# Nanobody variants against the kinase RsbW

The target is the serine/threonine-protein kinase RsbW from Nocardiopsis: MDDGISFALPTEPGSLPVMRRILGRALGERGITGDRAFRLLTAATEACTNAVEHGARGAYRVEVRFGAADCRIAVAHRGPGFAVPAPRMPGPDAESGRGLPMMRRLVDEVDFDCPPPGRTGRTLVRLRERLPEREPCP

The starting binder is a nanobody (VHH): EVQLVESGGGVVQPGGSLRLSCAASGFTLGDYVMYWYRQAAGIERELIAIILSEGFPVYVDSVKGRFTISRDNSENTMYLQMNSLRAEDTGLYYCARLDNSVDGKAYWGQGTLVTVSS

This is the structural model for those sequences.
Amino acid sequence: MDDGISFALPTEPGSLPVMRRILGRALGERGITGDRAFRLLTAATEACTNAVEHGARGAYRVEVRFGAADCRIAVAHRGPGFAVPAPRMPGPDAESGRGLPMMRRLVDEVDFDCPPPGRTGRTLVRLRERLPEREPCP
Amino acid sequence: EVQLVESGGGVVQPGGSLRLSCAASGFTLGDYVMYWYRQAAGIERELIAIILSEGFPVYVDSVKGRFTISRDNSENTMYLQMNSLRAEDTGLYYCARLDNSVDGKAYWGQGTLVTVSS
């Protein structure tokens, strides 16, 4: 099944529970539950919170895709560019609280693509989580 | 071919009401997340309401309590009931179906104009 879902939500804090409801349903339909679902939802919530707090007014988009061996989540919004740190071990200023930096390490890969500082354009956050491979039924 | 045709716009005084329609063809509207956007002169289109494929509505704060999105699957038509209209609600209203990708394109209607003036 080549599938997933893509949707837009307003850049308002009230959209975050709706995002979690939609994404959680999509994960559950593919058998992703429990701790893995929690980690994916937590990481996606962080990405969407960035869109709500730092994006231009309007909407942000969320896409989830399911491959044979992974789950990929993308969050996109429009806004002014900023310097995006390369994916790396968290620094001291990125880890002022106990939960937030650890939550960003809940998935296997995180990638950022954004406009240069001072330009308006699209910011894209990509999350990827490897899944156990399915064995074909005999 | 996907087509969306909006109707129901007009001129109304502040506090008035309008009901917009979005007739869809070339696809089953109830299978998709559908959107209402509006555009005031000189600014970008603004998302205002969403109806999920299972019928759950989502609204931006500026229209909550005043606007109601709905659909009639037997008529393949989506609606936006707008009450307690304000001058800042003036604009061109579009229904949309967005592609199934963050990089994807959108399908828009031509829009229907709503003017709220005293």
């Amino acid at each position: 099944m080549d599938d997933g879902i893509s949707f837009a939500l307003p850049t308002e804090p009230g959209s975050l529970p709706v995002m979690r409801r939609i994404l959680g349903r999509a994960l559950g339909e593919r058998g992703i539950t429990g701790d893995r679902a929690f980690r994916l939802l937590t990481a996606a919530t962080e990405a969407c919170t960035n869109a709500v707090e730092h994006g231009a007014r309007g909407a942000y988009r969320v896409e989830v895709r399911f491959g044979a061996a992974d789950c990929r989540i993308a969050v996109a919004h429009r806004g002014p560019g900023f310097a995006v740190p390369a994916p790396r071990m968290p620094g001291p200023d990125a880890e002022s609280g106990r939960g937030l930096p650890m939550m960003r390490r809940l998935v296997d890969e995180v990638d950022f693509d954004c406009p240069p500082p001072g330009r308006t354009g699209r910011t894209l956050v990509r999350l990827r989580e490897r899944l156990p491979e399915r064995e074909p039924c005999p | 071919e996907v087509q969306l045709v909006e109707s129901g716009g007009g001129v109304v005084q502040p506090g008035g009401s309008l009901r917009l329609s979005c007739a869809a063809s070339g696809f089953t509207l109830g299978d998709y997340v559908m959107y209402w956007y509006r555009q005031a002169a000189g600014i970008e289109r603004e998302l205002i309401a969403i109806i999920l494929s299972e019928g759950f509505p989502v609204y931006v704060d500026s229209v909550k309590g005043r606007f109601t999105i709905s659909r009639d699957n037997s008529e393949n038509t989506m609606y936006l009931q707008m009450n307690s209209l304000r001058a800042e609600d003036t604009g061109l209203y579009y229904c949309a179906r967005l592609d199934n990708s963050v990089d994807g394109k959108a399908y828009w209607g031509q829009g229907t104009l709503v003017t709220v003036s005293s």

The site on the target has two parts. A helix presents hydrophobic Val18 and Ile22 beside Arg21 and Arg25. Neighbouring strands carry Ser6 to Pro10, the small Ala59 and Ala76, and the basic Arg61, Arg78 and Arg122. Initially, the binder's CDR2 lies against the helix, its CDR1 meets target Ala8, and its CDR3 runs along the strands.

Nothing here has been measured: all structures and effects on binding are computed. Numbering is sequential along each chain and follows no antibody scheme. Residues belong to the binder unless identified as the target's.

## 1. P57D and L98N

Pro57 in CDR2 has no steady contact with the target, while Leu98 in CDR3 rests against target Ala8 and Arg61. With both replaced, predicted affinity rises sharply, and this variant becomes the running best.

Asn98 keeps the contact with target Ala8, and Asp57 only grazes target Arg25. The binder shifts, gaining a salt bridge from Glu44 to target Arg57, a backbone hydrogen bond from Gly55 to target Arg25, and packing of Phe56 against target Ile22, while a few other contacts lapse. An added acid may suit this basic surface, but the substitutions cannot be credited separately.

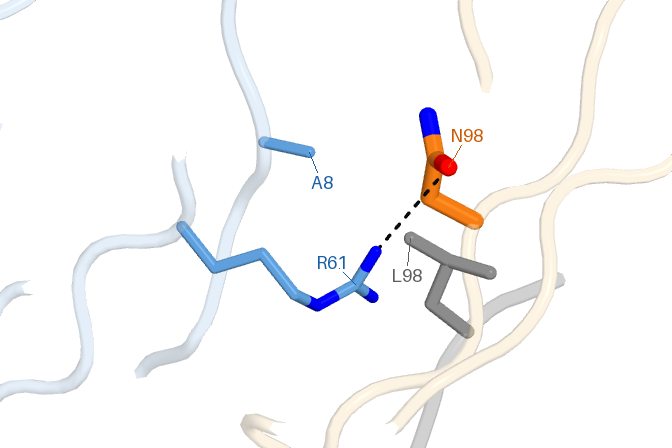
L98N beside target Ala8 and Arg61, with the old side chain gray, the new one orange and target residues blue. The close-ups each come from a single predicted structure, whose polar contacts are dashed; the discussion ignores those that don't recur across predictions.

## 2. Y35L and N98L

Tyr35 in CDR1 lies against target Ala8 and hydrogen-bonds to its backbone, and Asn98 touches the same alanine. Leucine at both positions sends computed binding far down, so neither is kept.

The binder can no longer be placed reliably. Since Leu98 merely restores the starting residue, suspicion falls on Leu35, whose side chain cannot form the hydrogen bond.

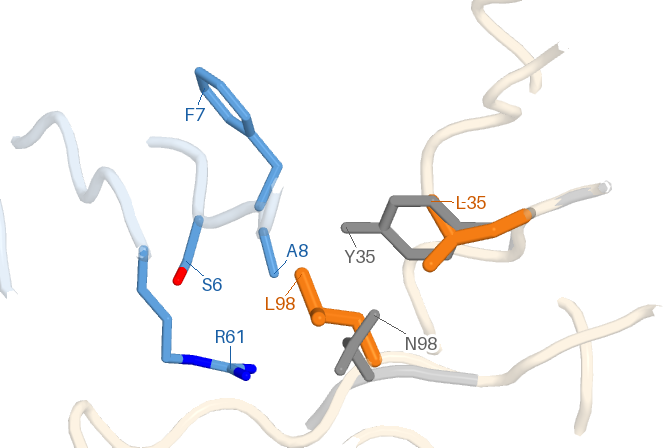
N98L and Y35L laid onto the earlier pose, with target Ser6, Phe7, Ala8 and Arg61.

## 3. I50Y and F56Y

In CDR2, Ile50 lightly touches target Leu9, Val18 and Ile22, and Phe56 leans on target Ile22 and Arg25. The two tyrosines are expected to reduce affinity greatly, and the running best stands.

No dependable binding arrangement emerges. A bulky, hydroxyl-bearing ring at position 50 may crowd the hydrophobic patch, though Tyr56 could contribute.

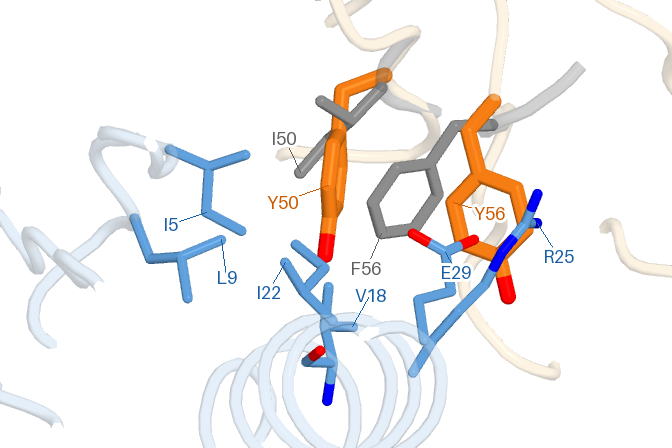
I50Y and F56Y laid onto the earlier pose, with target Ile5, Leu9, Val18, Ile22, Arg25 and Glu29.

## 4. F56D

Here Phe56 alone changes, trading its ring against target Ile22 and Arg25 for a short acid. Predicted affinity falls steeply, and phenylalanine stays.

The pose becomes uncertain. Aspartate might seem a natural partner for arginine, but this position probably needs a nonpolar surface to cover the isoleucine and lie along the arginine side chain.

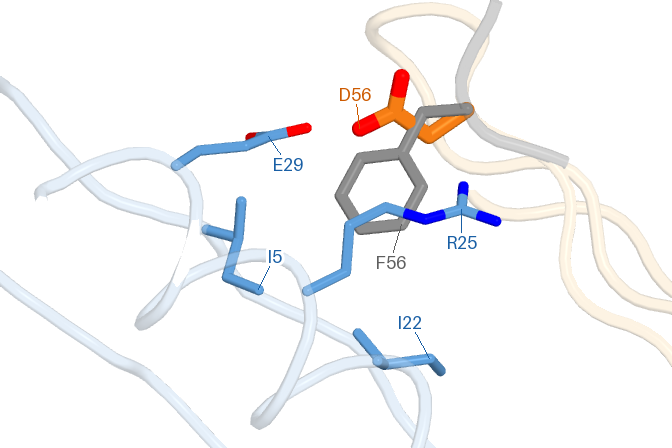
F56D with target Ile5, Ile22, Arg25 and Glu29.

## 5. F56Y and N98F

Phe56, on target Ile22 and Arg25, gains a hydroxyl, while Asn98, on target Ala8, becomes aromatic. The modelled interface deteriorates, and the pair is dropped.

Tyr56 holds target Arg25 but loses Ile22, Phe98 meets target Ala59 in place of Ala8, and the Gly55 hydrogen bond disappears. The hydroxyl may nudge CDR2 out of position, although the share due to Phe98 is unknown.

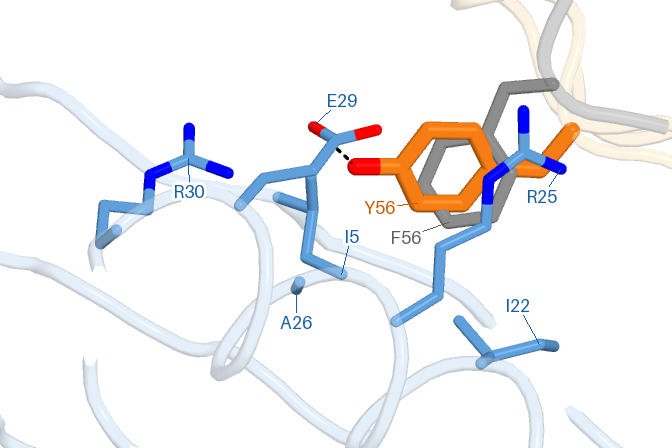
F56Y with target Ile5, Ile22, Arg25, Ala26, Glu29 and Arg30.

## 6. V58M

Val58 in CDR2 nestles among target Val18, Arg21 and Ile22. Methionine here is expected to hurt badly and is not carried forward.

Met58 loses target Ile22, and the binder moves. Val102 gains packing on the strands, but the helix is less well held: Gly55 loses its hydrogen bond, and target Arg21 loses both a backbone hydrogen bond with binder Tyr59 and a salt bridge with binder Asp61. The longer side chain probably pushes CDR2 away from the helix.

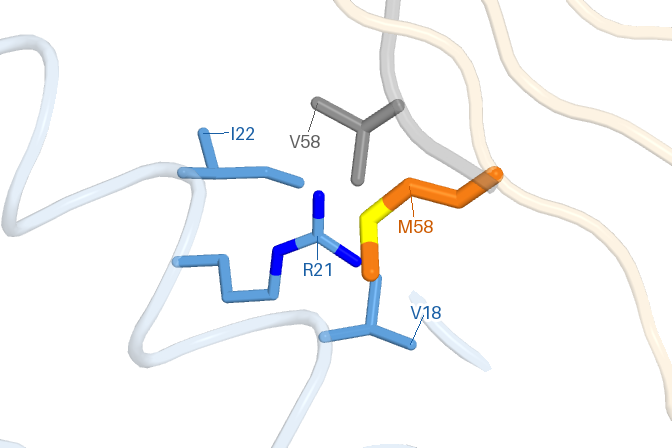
V58M with target Val18, Arg21 and Ile22.

## 7. F56W and N100E

Phe56 covers target Ile22 and Arg25, and Asn100 in CDR3 makes a backbone hydrogen bond with target Ser6. With tryptophan and glutamate in their places, computed binding goes down, leaving the running best unchanged.

Trp56 keeps the old contacts and also reaches target Ile5 and Ala26, whereas Glu100 only brushes target Ser6 and Arg61. The lost hydrogen bond may outweigh the wider packing, or the larger ring may itself fit poorly.

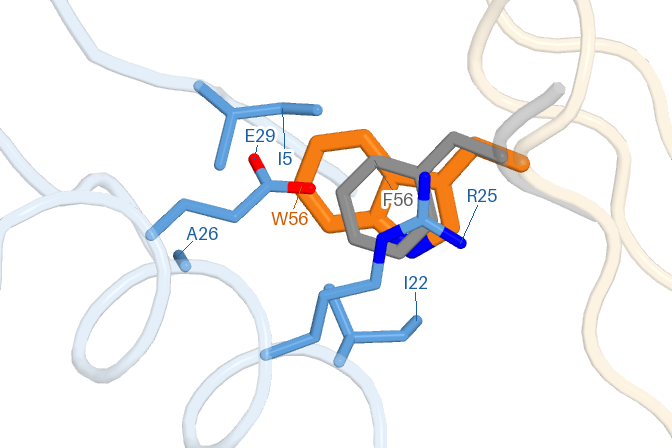
F56W with target Ile5, Ile22, Arg25, Ala26 and Glu29.

## 8. I50L and V58P

Ile50 skims target Leu9, Val18 and Ile22, while Val58 sits against target Val18, Arg21 and Ile22. Replacing both brings a large fall in predicted affinity, and the variant is set aside.

Its placement is too uncertain to read contacts from. Proline removes a backbone NH and restricts the chain, which could distort the strand carrying position 58. The different branching of Leu50 may also matter.

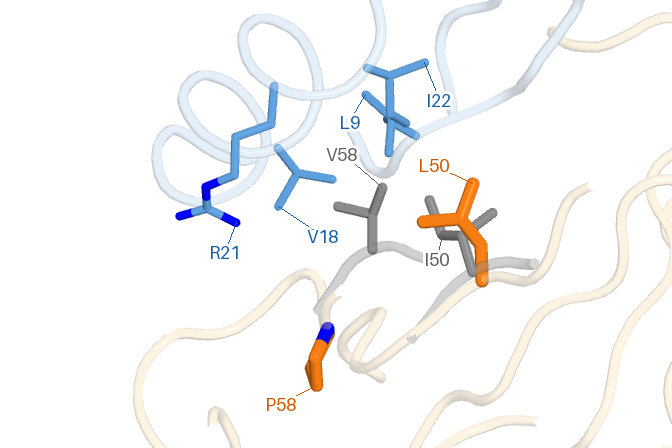
V58P and I50L laid onto the earlier pose, with target Leu9, Val18, Arg21 and Ile22.

## 9. E54S and N98Y

Glu54 in CDR2 has no lasting target contact, and Asn98 touches target Ala8. The modelled interface improves, and both substitutions enter the running best.

Tyr98 spans target Ala8 and Arg61, Val102 regains that arginine, and Ser54 just reaches target Glu29. Gly55 loses its hydrogen bond, and Phe56 slips off target Ile22. Tyrosine may fill the space over the strands better, while serine may ease repulsion from the target glutamate. Either could account for the gain.

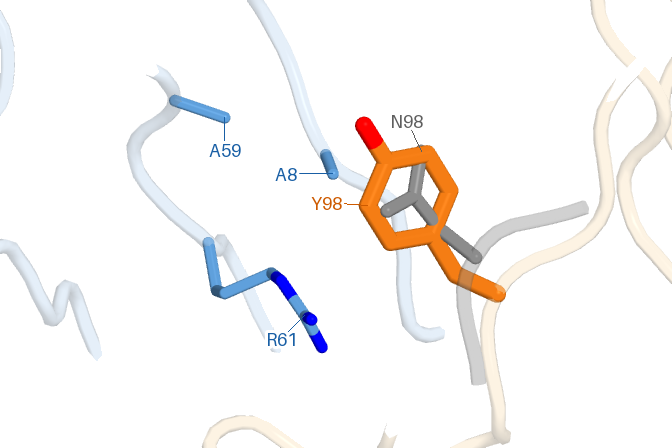
N98Y with target Ala8, Ala59 and Arg61.

## 10. Y59L and Y98H

Tyr59 in CDR2 hydrogen-bonds through its backbone to target Arg21, and Tyr98 lies over target Ala8 and Arg61. Computed binding goes down markedly, so both tyrosines remain.

Leu59 loses the hydrogen bond and scarcely meets target Arg21, while His98 retains only target Ala8. A looser hold on both helix and strands is a plausible cause.

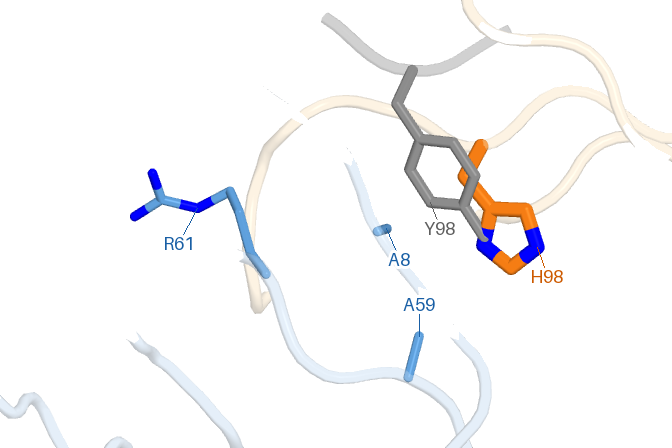
Y98H with target Ala8, Ala59 and Arg61.

## 11. F56Y and N100D

In the running best, Phe56 rests on target Arg25, and Asn100 makes glancing contact with target Ser6, Glu63 and Arg65. This pair is expected to reduce affinity and is not adopted.

Tyr56 stays on target Arg25, and Asp100 grazes target Ser6 and Arg61. Asp103 gains a salt bridge to target Arg78, but Tyr98 and Val102 both come away from target Arg61. The new charge pair apparently does not offset the other changes.

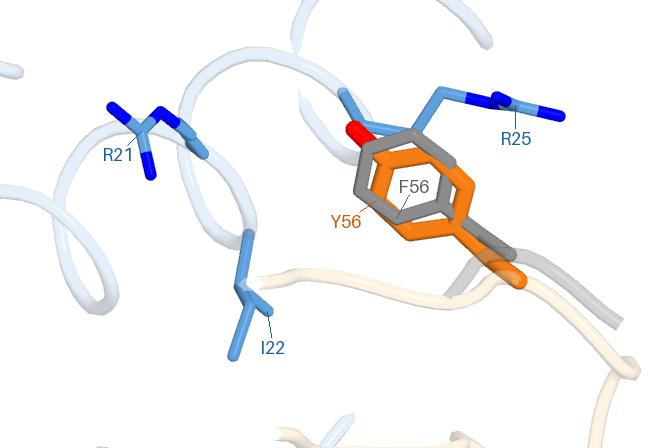
F56Y with target Arg21, Ile22 and Arg25.

## 12. F56E and Y98M

Two rings give way to flexible chains: Phe56, on target Arg25, and Tyr98, on target Ala8 and Arg61. Predicted affinity falls far below that of the running best, which is retained.

The model finds no trustworthy pose. The result echoes F56D and suggests again that an acid cannot stand in for this ring, although Met98 may add to the loss.

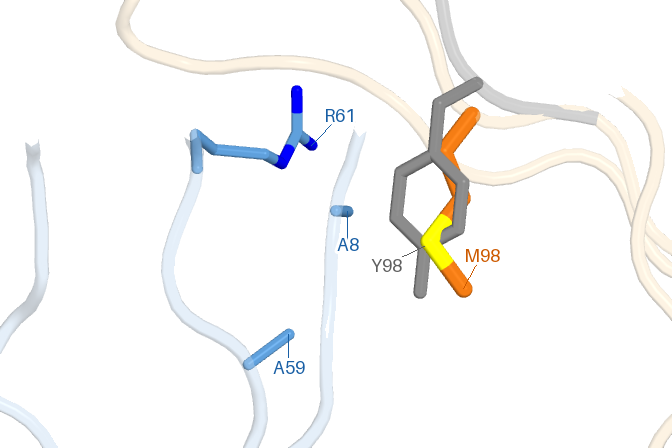
Y98M laid onto the earlier pose, with target Ala8, Ala59 and Arg61.

## 13. I50W and N100S

Ile50 now sits against target Ile22, while Asn100 only skirts target Ser6, Glu63 and Arg65. Together the substitutions are expected to hurt severely, and both are discarded.

The binder's position is left unresolved. Because Asn100 is so lightly engaged, the likelier cause is that tryptophan is too large for the space at position 50.

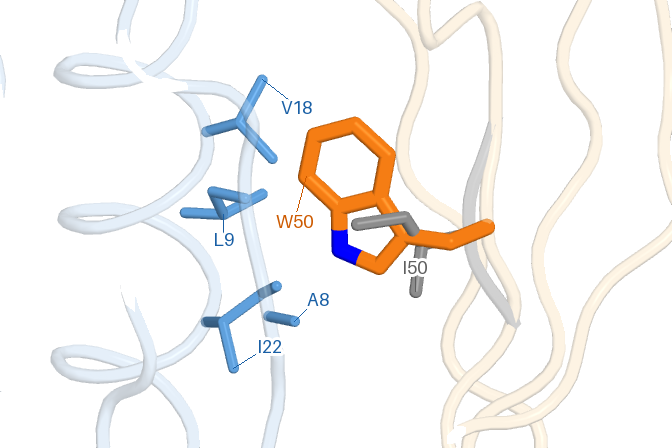
I50W laid onto the earlier pose, with target Ala8, Leu9, Val18 and Ile22.

## 14. Y98R and S101T

In CDR3, Tyr98 covers target Ala8 and Arg61, and Ser101 forms a backbone hydrogen bond with that arginine. The modelled interface deteriorates greatly, and the running best holds.

Thr101 preserves the hydrogen bond, but Arg98 hardly touches either former partner, and Val102 loses target Arg61. Repulsion between the two arginines is a reasonable inference, though a cost from threonine's branching is not excluded.

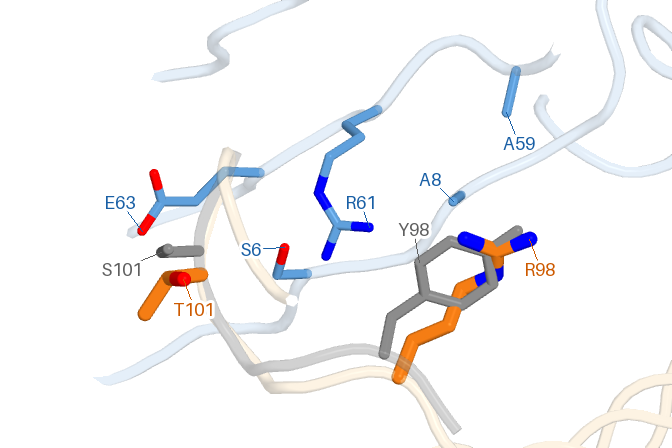
Y98R and S101T with target Ser6, Ala8, Ala59, Arg61 and Glu63.

## 15. D99Y

Asp99 in CDR3 has only faint contact with target Ser6 and Arg61. With tyrosine there, computed binding goes up, giving a new running best.

Tyr99 makes a backbone hydrogen bond to target Arg61. Meanwhile Tyr98 and Val102 lose their packing on that arginine, and Asp103 loses its salt bridge to target Arg122. These contacts do not readily explain the gain. Since any side chain could in principle support a backbone bond, tyrosine may act through the shape of the loop.

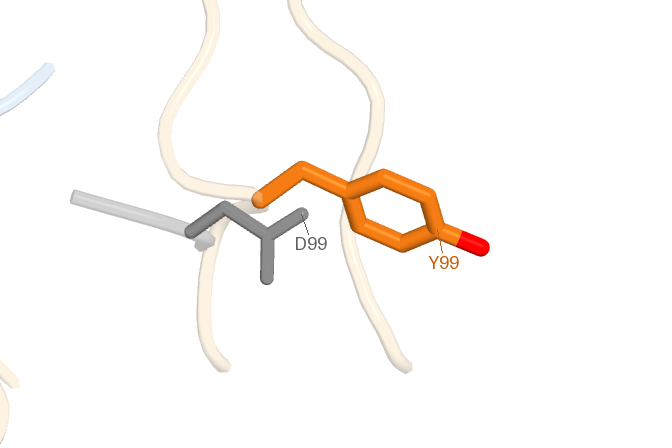
D99Y with the old binder laid onto the new pose and no target residue near enough to draw.

## 16. Y35F and F56Y

Tyr35, which touches target Ala8 and hydrogen-bonds to its backbone, loses a hydroxyl. Phe56, again lying on target Ile22 and Arg25, gains one. Predicted affinity falls sharply, and neither substitution is kept.

No reliable complex is predicted. Tyr56 is compatible with a defined pose in variants 5 and 11, so the missing Tyr35 hydrogen bond is the stronger suspect, in line with variant 2.

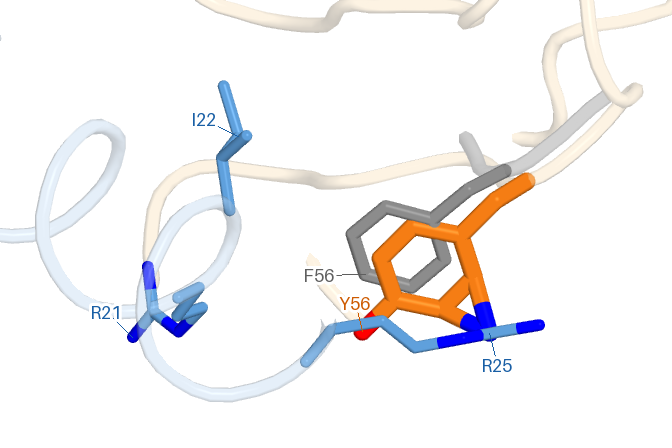
F56Y with target Arg21, Ile22 and Arg25.

## What this target wants from a binder

The best design overall is variant 15: EVQLVESGGGVVQPGGSLRLSCAASGFTLGDYVMYWYRQAAGIERELIAIILSSGFDVYVDSVKGRFTISRDNSENTMYLQMNSLRAEDTGLYYCARYYNSVDGKAYWGQGTLVTVSS

It carries E54S, P57D, L98Y and D99Y relative to the start. Its predicted binding is far better, and its interface is modelled with confidence.

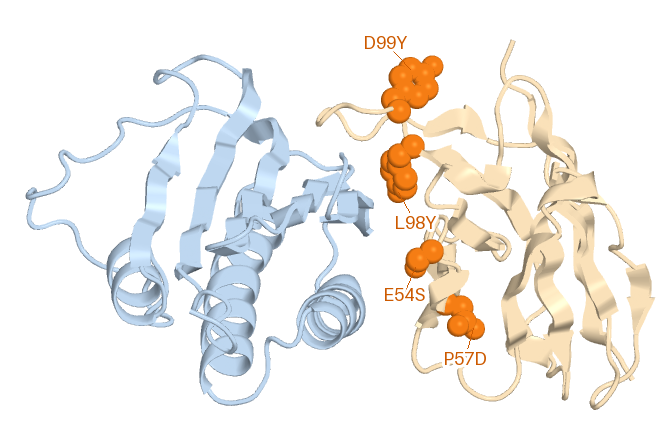
The whole final complex, with the target pale blue, the binder pale orange and side chains that differ from the start as orange spheres.

On the helix, the predictions favor closely fitted nonpolar side chains: phenylalanine at binder position 56 against target Ile22 and Arg25, and valine at 58 among target Val18, Arg21 and Ile22. Single substitutions support both choices. Leu52 adds packing on target Ile22, and isoleucine appears preferable at 50, though its replacements all come paired with other changes.

On the strands, they favor Tyr35, with its hydrogen bond to the backbone of target Ala8, and Tyr98 over target Ala8 and Ala59, also on paired evidence. Tyrosine at 99 is expected to help in its own right. Tyr99 and Ser101 hold target Arg61 through backbone hydrogen bonds, and Val102 sits against target Ala76, Arg78 and Arg122. In the framework, Glu44 pairs with target Arg57, and Leu47 covers target Pro10.

The predictions argue against an acid at binder position 56, large rings at 50, methionine or proline at 58, a positive charge at 98, and loss of the hydroxyl at 35. Although the site is rich in arginine, the modelled interface appears to depend more on snug packing and backbone hydrogen bonds than on added negative charge.